Design review of a minibinder against a lipocalin-like protein from Chitinophagaceae

A tyrosine lies on a β-strand of the target, a lipocalin-like domain-containing protein from Chitinophagaceae, amid leucines, a phenylalanine and several charged residues. A 64-residue minibinder was modelled against this surface. All structures and binding effects described here are computed predictions, so experiments might show something different.

Target sequence: MALAVSTIFAFCSKSNDTNNSYSGKWELRITDNGSTGYKEHAEGNGNKFLISDDSLYCFANHKLQYTRAFTLVKDTLRGYGEDRLADKLVSDDDYLSTHFFEVSNNNLTVYTGIPAADGGKAVYVRIN

Starting binder sequence: QNVDKDEYEEVRIDLSNLDDYDYEFDEDSIVFKRKDSDKEVLYSKGEYDKKEGKNYITLWVKKN

Predicted complex (target, then binder):
Amino acid sequence: MALAVSTIFAFCSKSNDTNNSYSGKWELRITDNGSTGYKEHAEGNGNKFLISDDSLYCFANHKLQYTRAFTLVKDTLRGYGEDRLADKLVSDDDYLSTHFFEVSNNNLTVYTGIPAADGGKAVYVRIN
Amino acid sequence: QNVDKDEYEEVRIDLSNLDDYDYEFDEDSIVFKRKDSDKEVLYSKGEYDKKEGKNYITLWVKKN
Repeated sequence: MALAVSTIFAFCSKSNDTNNSYSGKWELRITDNGSTGYKEHAEGNGNKFLISDDSLYCFANHKLQYTRAFTLVKDTLRGYGEDRLADKLVSDDDYLSTHFFEVSNNNLTVYTGIPAADGGKAVYVRIN
Repeated sequence: QNVDKDEYEEVRIDLSNLDDYDYEFDEDSIVFKRKDSDKEVLYSKGEYDKKEGKNYITLWVKKN
């Protein structure tokens, strides 16, 4: 997804798409998947996403694991509650292209995989 | 970002081979530092090579 040029003078309300709500630093707090079940993760754990306009940086245990260019497109998220439109990640990395992102109240939820196979959910909180 | 190529050497590194570097988030960017040097290091970009399945990063390392 290219950063849309938002004019500050225009409709810079909360409906403005130029402020990418995903941009920022996010640290893991919850994982819930079929293999490891529900787990909570302490503050300062070092499992993070840094998300810019067109790139994401993934850290595991304080170590940079990958960087990826990406965009987001609306698609139907299925199997995680009610079917609904959500932001699907599009990347040259085929595995990441199975991911959906959802932001609410400074929480970033990442849904992975296909629910019938080995789908999972991770919840991150925005940090400074 | 414009980098003075007379002052900085471009280094392209396989992400799996970052043992010589420390890195951290600083505000809204990732910052790198060589473990055994005080020379300035600037982050340029990351690249994913789908054919090789490898992640590269490009750094600019101060020459002197």

At the start, that tyrosine, target Tyr57, lay against binder Ile30. Binder Tyr23 and Phe25 met target Phe59, and binder Leu15 rested along target Leu64 to Tyr66. Binder Tyr48 and Asn55 reached target Arg68, and binder Lys50 formed a salt bridge with target Asp94. Each variant was compared with the parent, meaning the best design up to that point.

The first substitution was I57V, in the binder's fifth strand, and the predicted outcome for binding was a steep decline. Ile57 had made no consistent contact with the target, yet the valine variant could not be placed reliably. The contacts did not explain why one methyl group mattered so much, and isoleucine stayed.

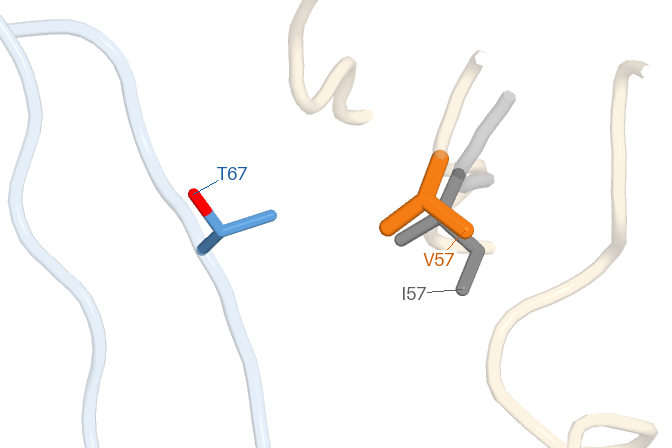
Binder I57V is shown near target Thr67, with the old side chain in gray, the new one in orange and the target in blue. The close-ups each come from a single predicted structure, whose polar contacts are dashed; the discussion ignores those that don't recur across predictions.

The modelled interaction of the K50E variant lost strength against the parent. The loop lysine had paired with target Asp94, and with glutamate there no dependable binding arrangement emerged. The starting interface may have relied on that attraction between opposite charges. The parent was kept.

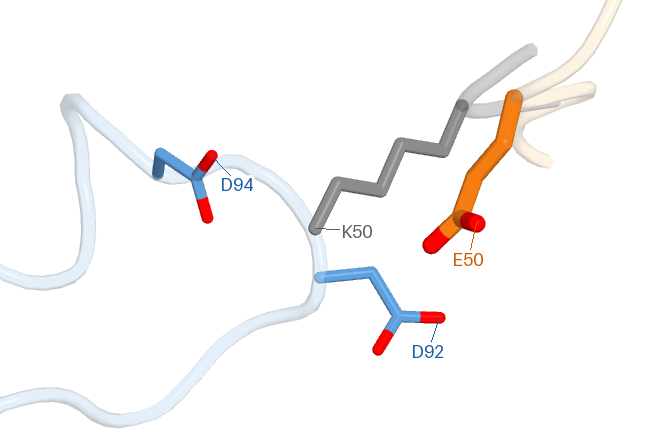
The K50E variant is laid onto the earlier design's pose, beside target Asp92 and Asp94.

I30F, applied to the third strand, yielded a binder predicted to be tighter. Isoleucine had touched only target Tyr57, whereas phenylalanine also covered Gly24, Lys25, Leu50, Ile51 and Ser52, probably burying more surface. The binder shifted, bringing its Glu27 against target Leu50, while its Tyr48 left target Arg68 and its Asn55 lost a hydrogen bond to the backbone of target Thr67. This variant became the parent.

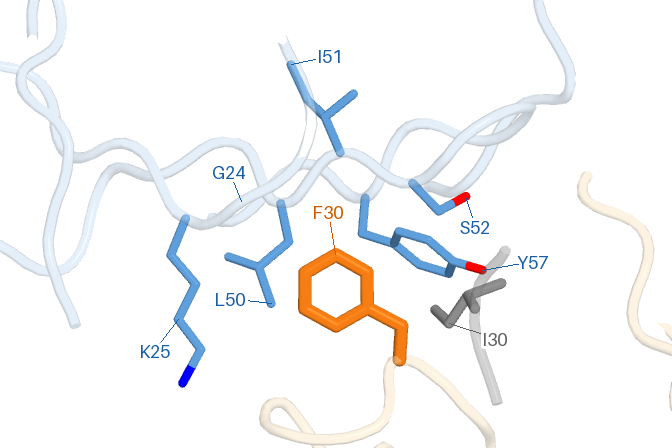
I30F is shown with target Gly24, Lys25, Leu50, Ile51, Ser52 and Tyr57, with the old binder laid onto the new pose.

In the variant combining F25Y and N55L, the computed hold on the target was weaker. Phe25, in the second strand, had nestled among target Leu50, Tyr57, Phe59 and Leu64, but the binder now sat differently and the tyrosine only grazed target Tyr95 and Thr112. Asn55, in the fifth strand, had touched target Tyr66 and hydrogen-bonded to Arg68, while leucine lay against target Asp94 and Tyr95. Either a hydroxyl in a greasy patch or the missing hydrogen bond could have contributed, and neither substitution was kept.

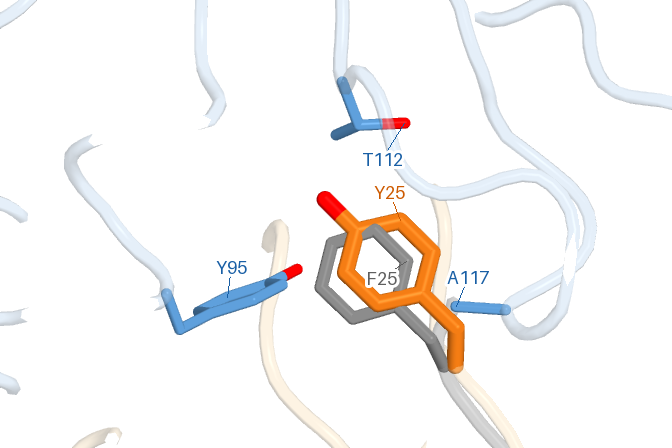
F25Y is shown with target Tyr95, Thr112 and Ala117, with the old binder laid onto the new pose.

With E27M and N55W, the binder appeared in the model to bind far less tightly. Methionine preserved the loop glutamate's contacts with target Leu50 and Phe59 but could not replace its salt bridge to Lys48. Tryptophan kept target Tyr66 and added Tyr95, but gave up the hydrogen bond to Arg68. Extra nonpolar contact apparently did not make up for the lost polar pairings, although the two effects could not be separated. Both substitutions were dropped.

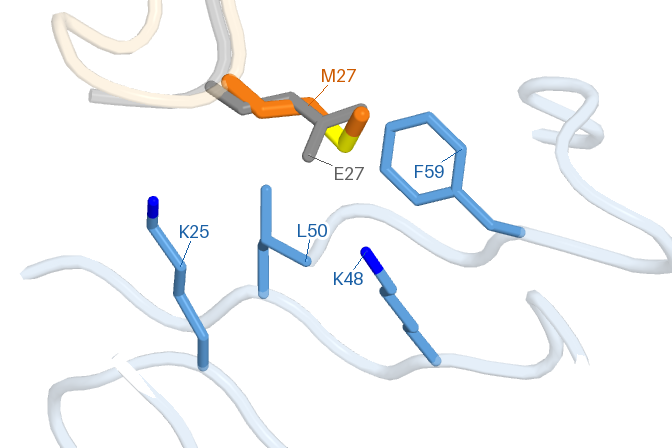
E27M is shown with target Lys25, Lys48, Leu50 and Phe59.

The next substitution was F30M, and the predicted outcome was an improvement. Methionine covered the same target residues as the ring, apart from Lys25, and its backbone formed a hydrogen bond with target Tyr57. A long, flexible side chain may have fitted this surface while letting the strand settle into bonding position. Met30 was carried forward.

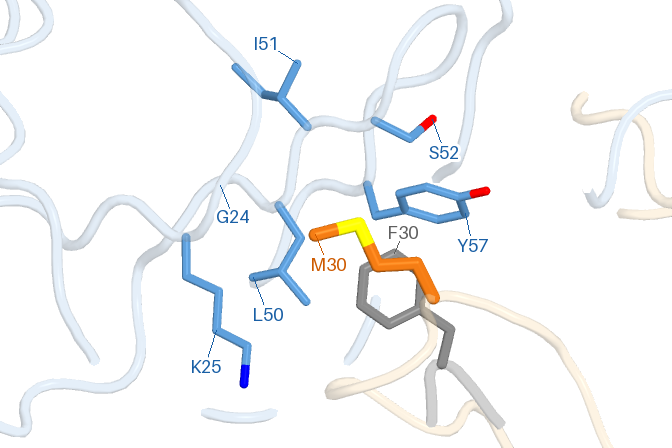
F30M is shown with target Gly24, Lys25, Leu50, Ile51, Ser52 and Tyr57.

The V31S variant kept the predicted strength of the parent. Neither valine nor serine engaged the target consistently. Neighbouring side chains in a strand point to opposite faces, so this one probably faced away from the surface that Met30 covered. Valine was retained.

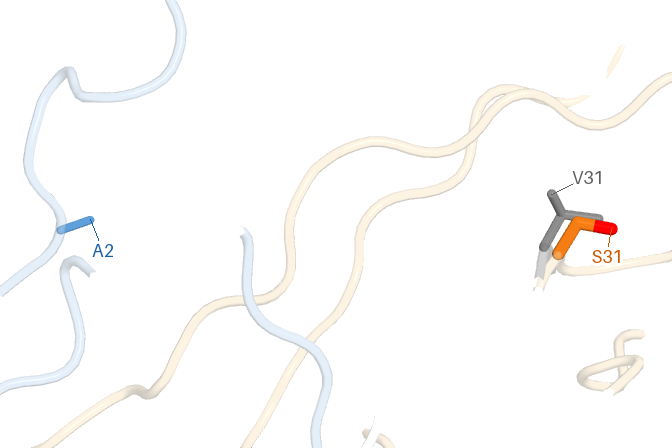
V31S is shown with target Ala2.

Y43K, applied to a binder loop, yielded a design computed to be about equivalent to the parent. Neither side chain made a lasting target contact. Elsewhere, binder Asp19 gained a salt bridge to target Lys63 and binder Ile57 met target Thr67, without evident benefit. The parent stood.

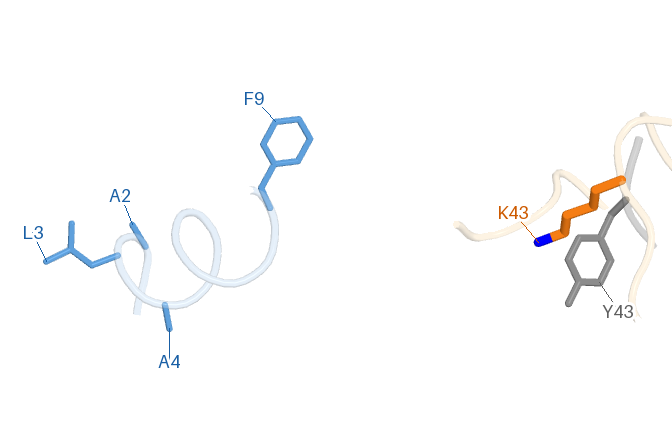
Y43K is shown with target Ala2, Leu3, Ala4 and Phe9.

In the N55F variant, the modelled hold on the target was essentially unchanged. Phenylalanine kept target Tyr66 and exchanged the hydrogen bond to Arg68 for contact with Thr67 and Tyr95. Binder Tyr48 also reached target Tyr95 and binder Lys50 paired with target Asp94, while the Met30 side chain left target Tyr57. Gains and losses seemed to cancel, and Asn55 remained.

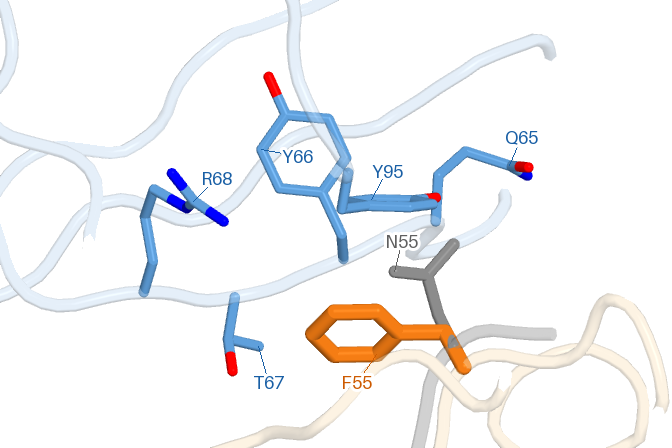
N55F is shown with target Gln65, Tyr66, Thr67, Arg68 and Tyr95.

With M30N, the binder was predicted to bind much less tightly. Methionine's broad coverage and backbone hydrogen bond gave way to glancing contact with target Leu50 and Ser52. The binder shifted, and its Glu27 came off target Leu50. Asparagine was probably too short and polar for this patch, and methionine was kept.

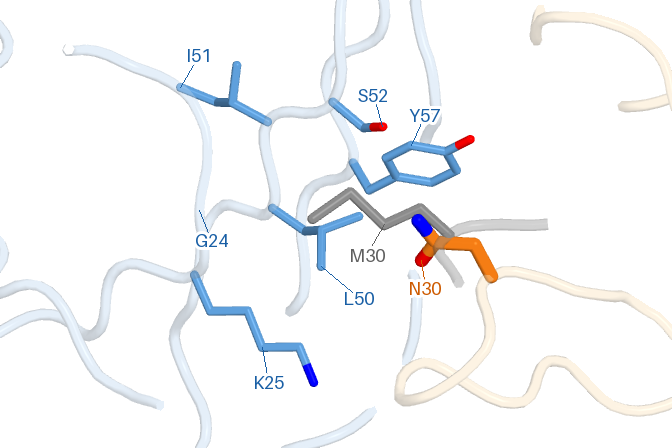
M30N is shown with target Gly24, Lys25, Leu50, Ile51, Ser52 and Tyr57.

V31N followed, and the computed outcome was no appreciable change. Asparagine, like valine, found no regular partner on the target, although binder Phe25 picked up contact with target Leu50. The residue that had been so costly at position 30 was thus tolerated one place along the strand. It was not adopted.

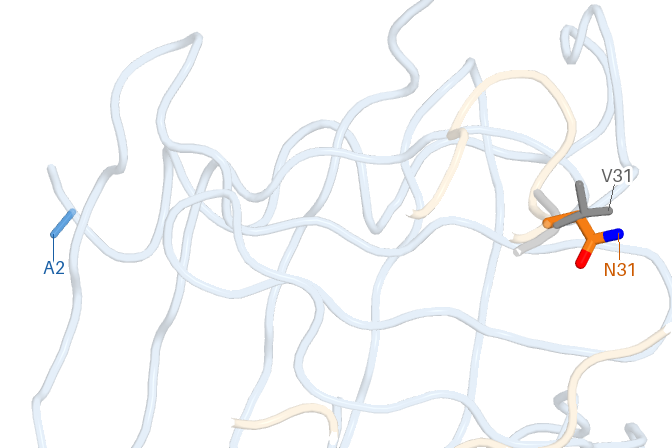
V31N is shown with target Ala2.

The interaction made by the variant pairing Y43K with K50E gained predicted strength over the parent. Where Tyr43 had been uninvolved, Lys43 hydrogen-bonded to target Ser55 and lay against Tyr57, which the Met30 side chain no longer touched. Lys50 had by now been only brushing target Asp94, so there was little attraction to lose, though Glu50 put a like charge nearby. Binder Tyr48 and Asn55 both gained contact with target Tyr95, the asparagine adding a hydrogen bond.

Y43K alone had been neutral on this parent, and K50E alone had been harmful on the starting design. The benefit therefore seemed to depend on context, perhaps through a small adjustment of the two loops. Both substitutions were carried forward.

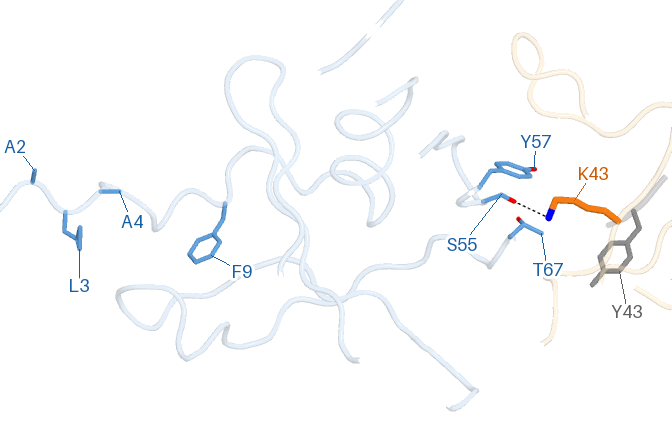
Y43K is shown with target residues including Ser55, Tyr57 and Thr67.

E47K, applied to the fourth strand, yielded a binder predicted to be looser. Glutamate had only skimmed target Arg68, and lysine skimmed both Arg68 and Asp93. The larger changes lay elsewhere: binder Lys43 lost target Ser55 and Tyr57, and binder Asn55 no longer rested against target Tyr95. Those losses may have outweighed a new contact between binder Leu15 and target Leu64. Glu47 stayed.

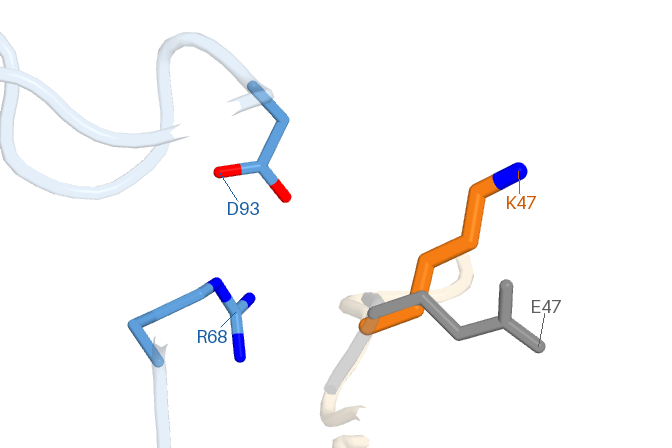
E47K is shown with target Arg68 and Asp93.

In the variant with L15V and E47Y, the expected hold on the target was about the same. The loop leucine had touched target Tyr66, valine reached Leu64 and Gln65 as well, and the backbone of binder Ser16 hydrogen-bonded to target Lys63. Tyrosine at position 47 remained at the fringe of target Arg68, as glutamate had. The added contacts brought no clear advantage, and the parent was retained.

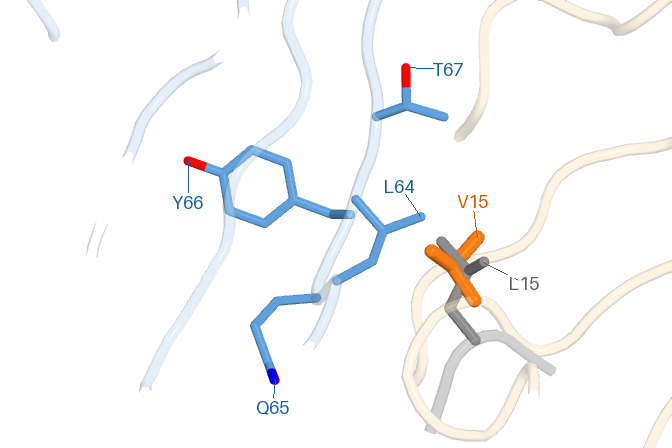
L15V is shown with target Leu64, Gln65, Tyr66 and Thr67.

With M30W, the binder appeared in the model to bind less tightly. Tryptophan covered methionine's patch plus target Lys25 and Tyr57, but the backbone hydrogen bond to Tyr57 disappeared. Binder Leu15 and Glu27 gained contacts with target Gln65 and Lys25 respectively, while binder Asn55 let go of target Tyr95. The bulky ring may have altered how the binder was seated, and it was not kept.

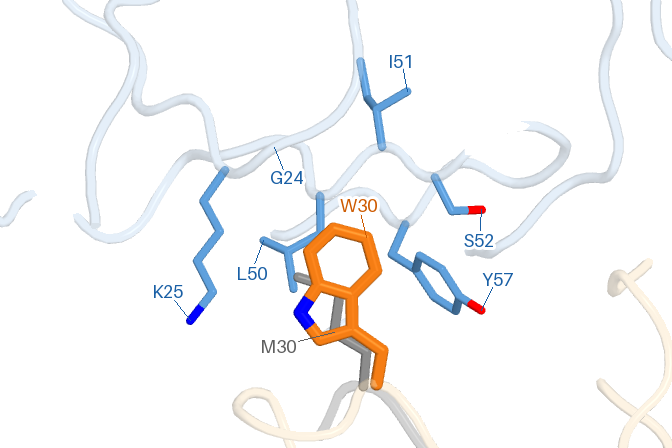
M30W is shown with target Gly24, Lys25, Leu50, Ile51, Ser52 and Tyr57, with the old binder laid onto the new pose.

M30Y and I57M were made together, and the predicted outcome was a large decline. Tyrosine kept the backbone hydrogen bond to target Tyr57, touched that residue and bonded to the backbone of target Gly24, but lost Ile51. Binder Met57 lay against target Thr67, just as isoleucine had. Binder Lys43 lost target Ser55 and Tyr57, and binder Tyr48 lost target Tyr95. These indirect losses offered a plausible cause, but could not be assigned to either substitution, and both were discarded.

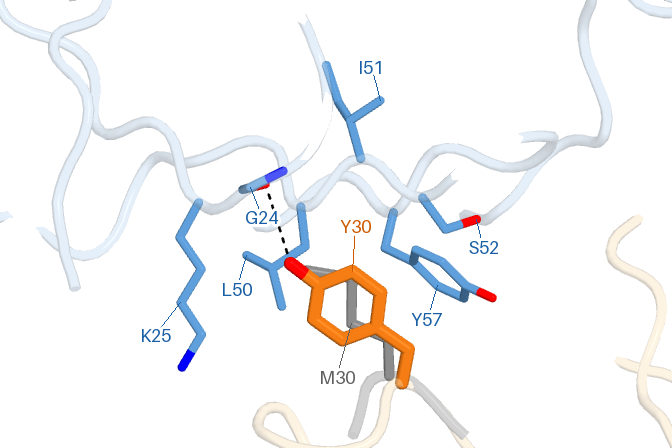
M30Y is shown with target Gly24, Lys25, Leu50, Ile51, Ser52 and Tyr57.

The best design overall was the variant that added Y43K and K50E to the Met30 parent, differing from the start by I30M, Y43K and K50E. It was predicted to bind far better than the starting design, and its interface was modelled with confidence.

Final binder sequence: QNVDKDEYEEVRIDLSNLDDYDYEFDEDSMVFKRKDSDKEVLKSKGEYDEKEGKNYITLWVKKN

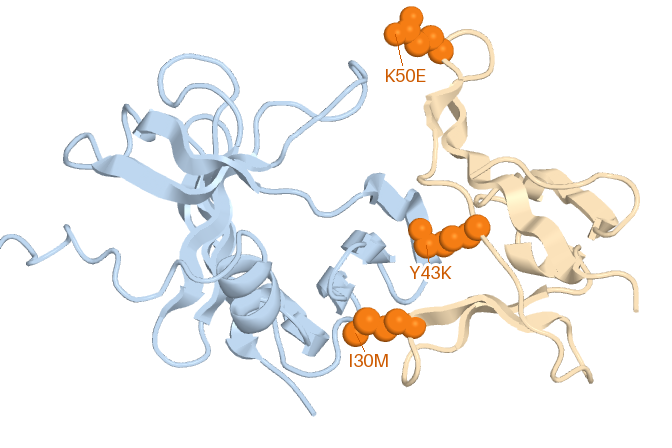
The final complex is shown with the target in pale blue, the binder in pale orange and the side chains that differ from the start as orange spheres.

The predictions favored a long, flexible, nonpolar side chain at binder position 30, spread over target Gly24 and Leu50 to Ser52, with its backbone bonded to target Tyr57. Methionine did best, ahead of phenylalanine and isoleucine. Binder Phe25 covered target Tyr57, Phe59 and Leu64, supported by binder Phe32, Leu15 and Ile57 against target Leu64, Tyr66 and Thr67 respectively. Polar residues surrounded these contacts: binder Glu27 and Asp28 paired with target Lys48 and Lys25, and binder Asn55 hydrogen-bonded to target Arg68 and Tyr95, although phenylalanine served about as well when tried. Binder Lys43 reached target Ser55 and Tyr57, and was favored only together with Glu50.

The predictions disfavored asparagine or tryptophan at binder position 30, lysine at 47 and, on the starting design, valine at 57 or glutamate alone at 50. They also disfavored the pairs F25Y with N55L, E27M with N55W, and M30Y with I57M. Position 31 accepted small polar residues without gain. Added contact at one position was a poor guide on its own, since it often came with losses elsewhere in the modelled interface.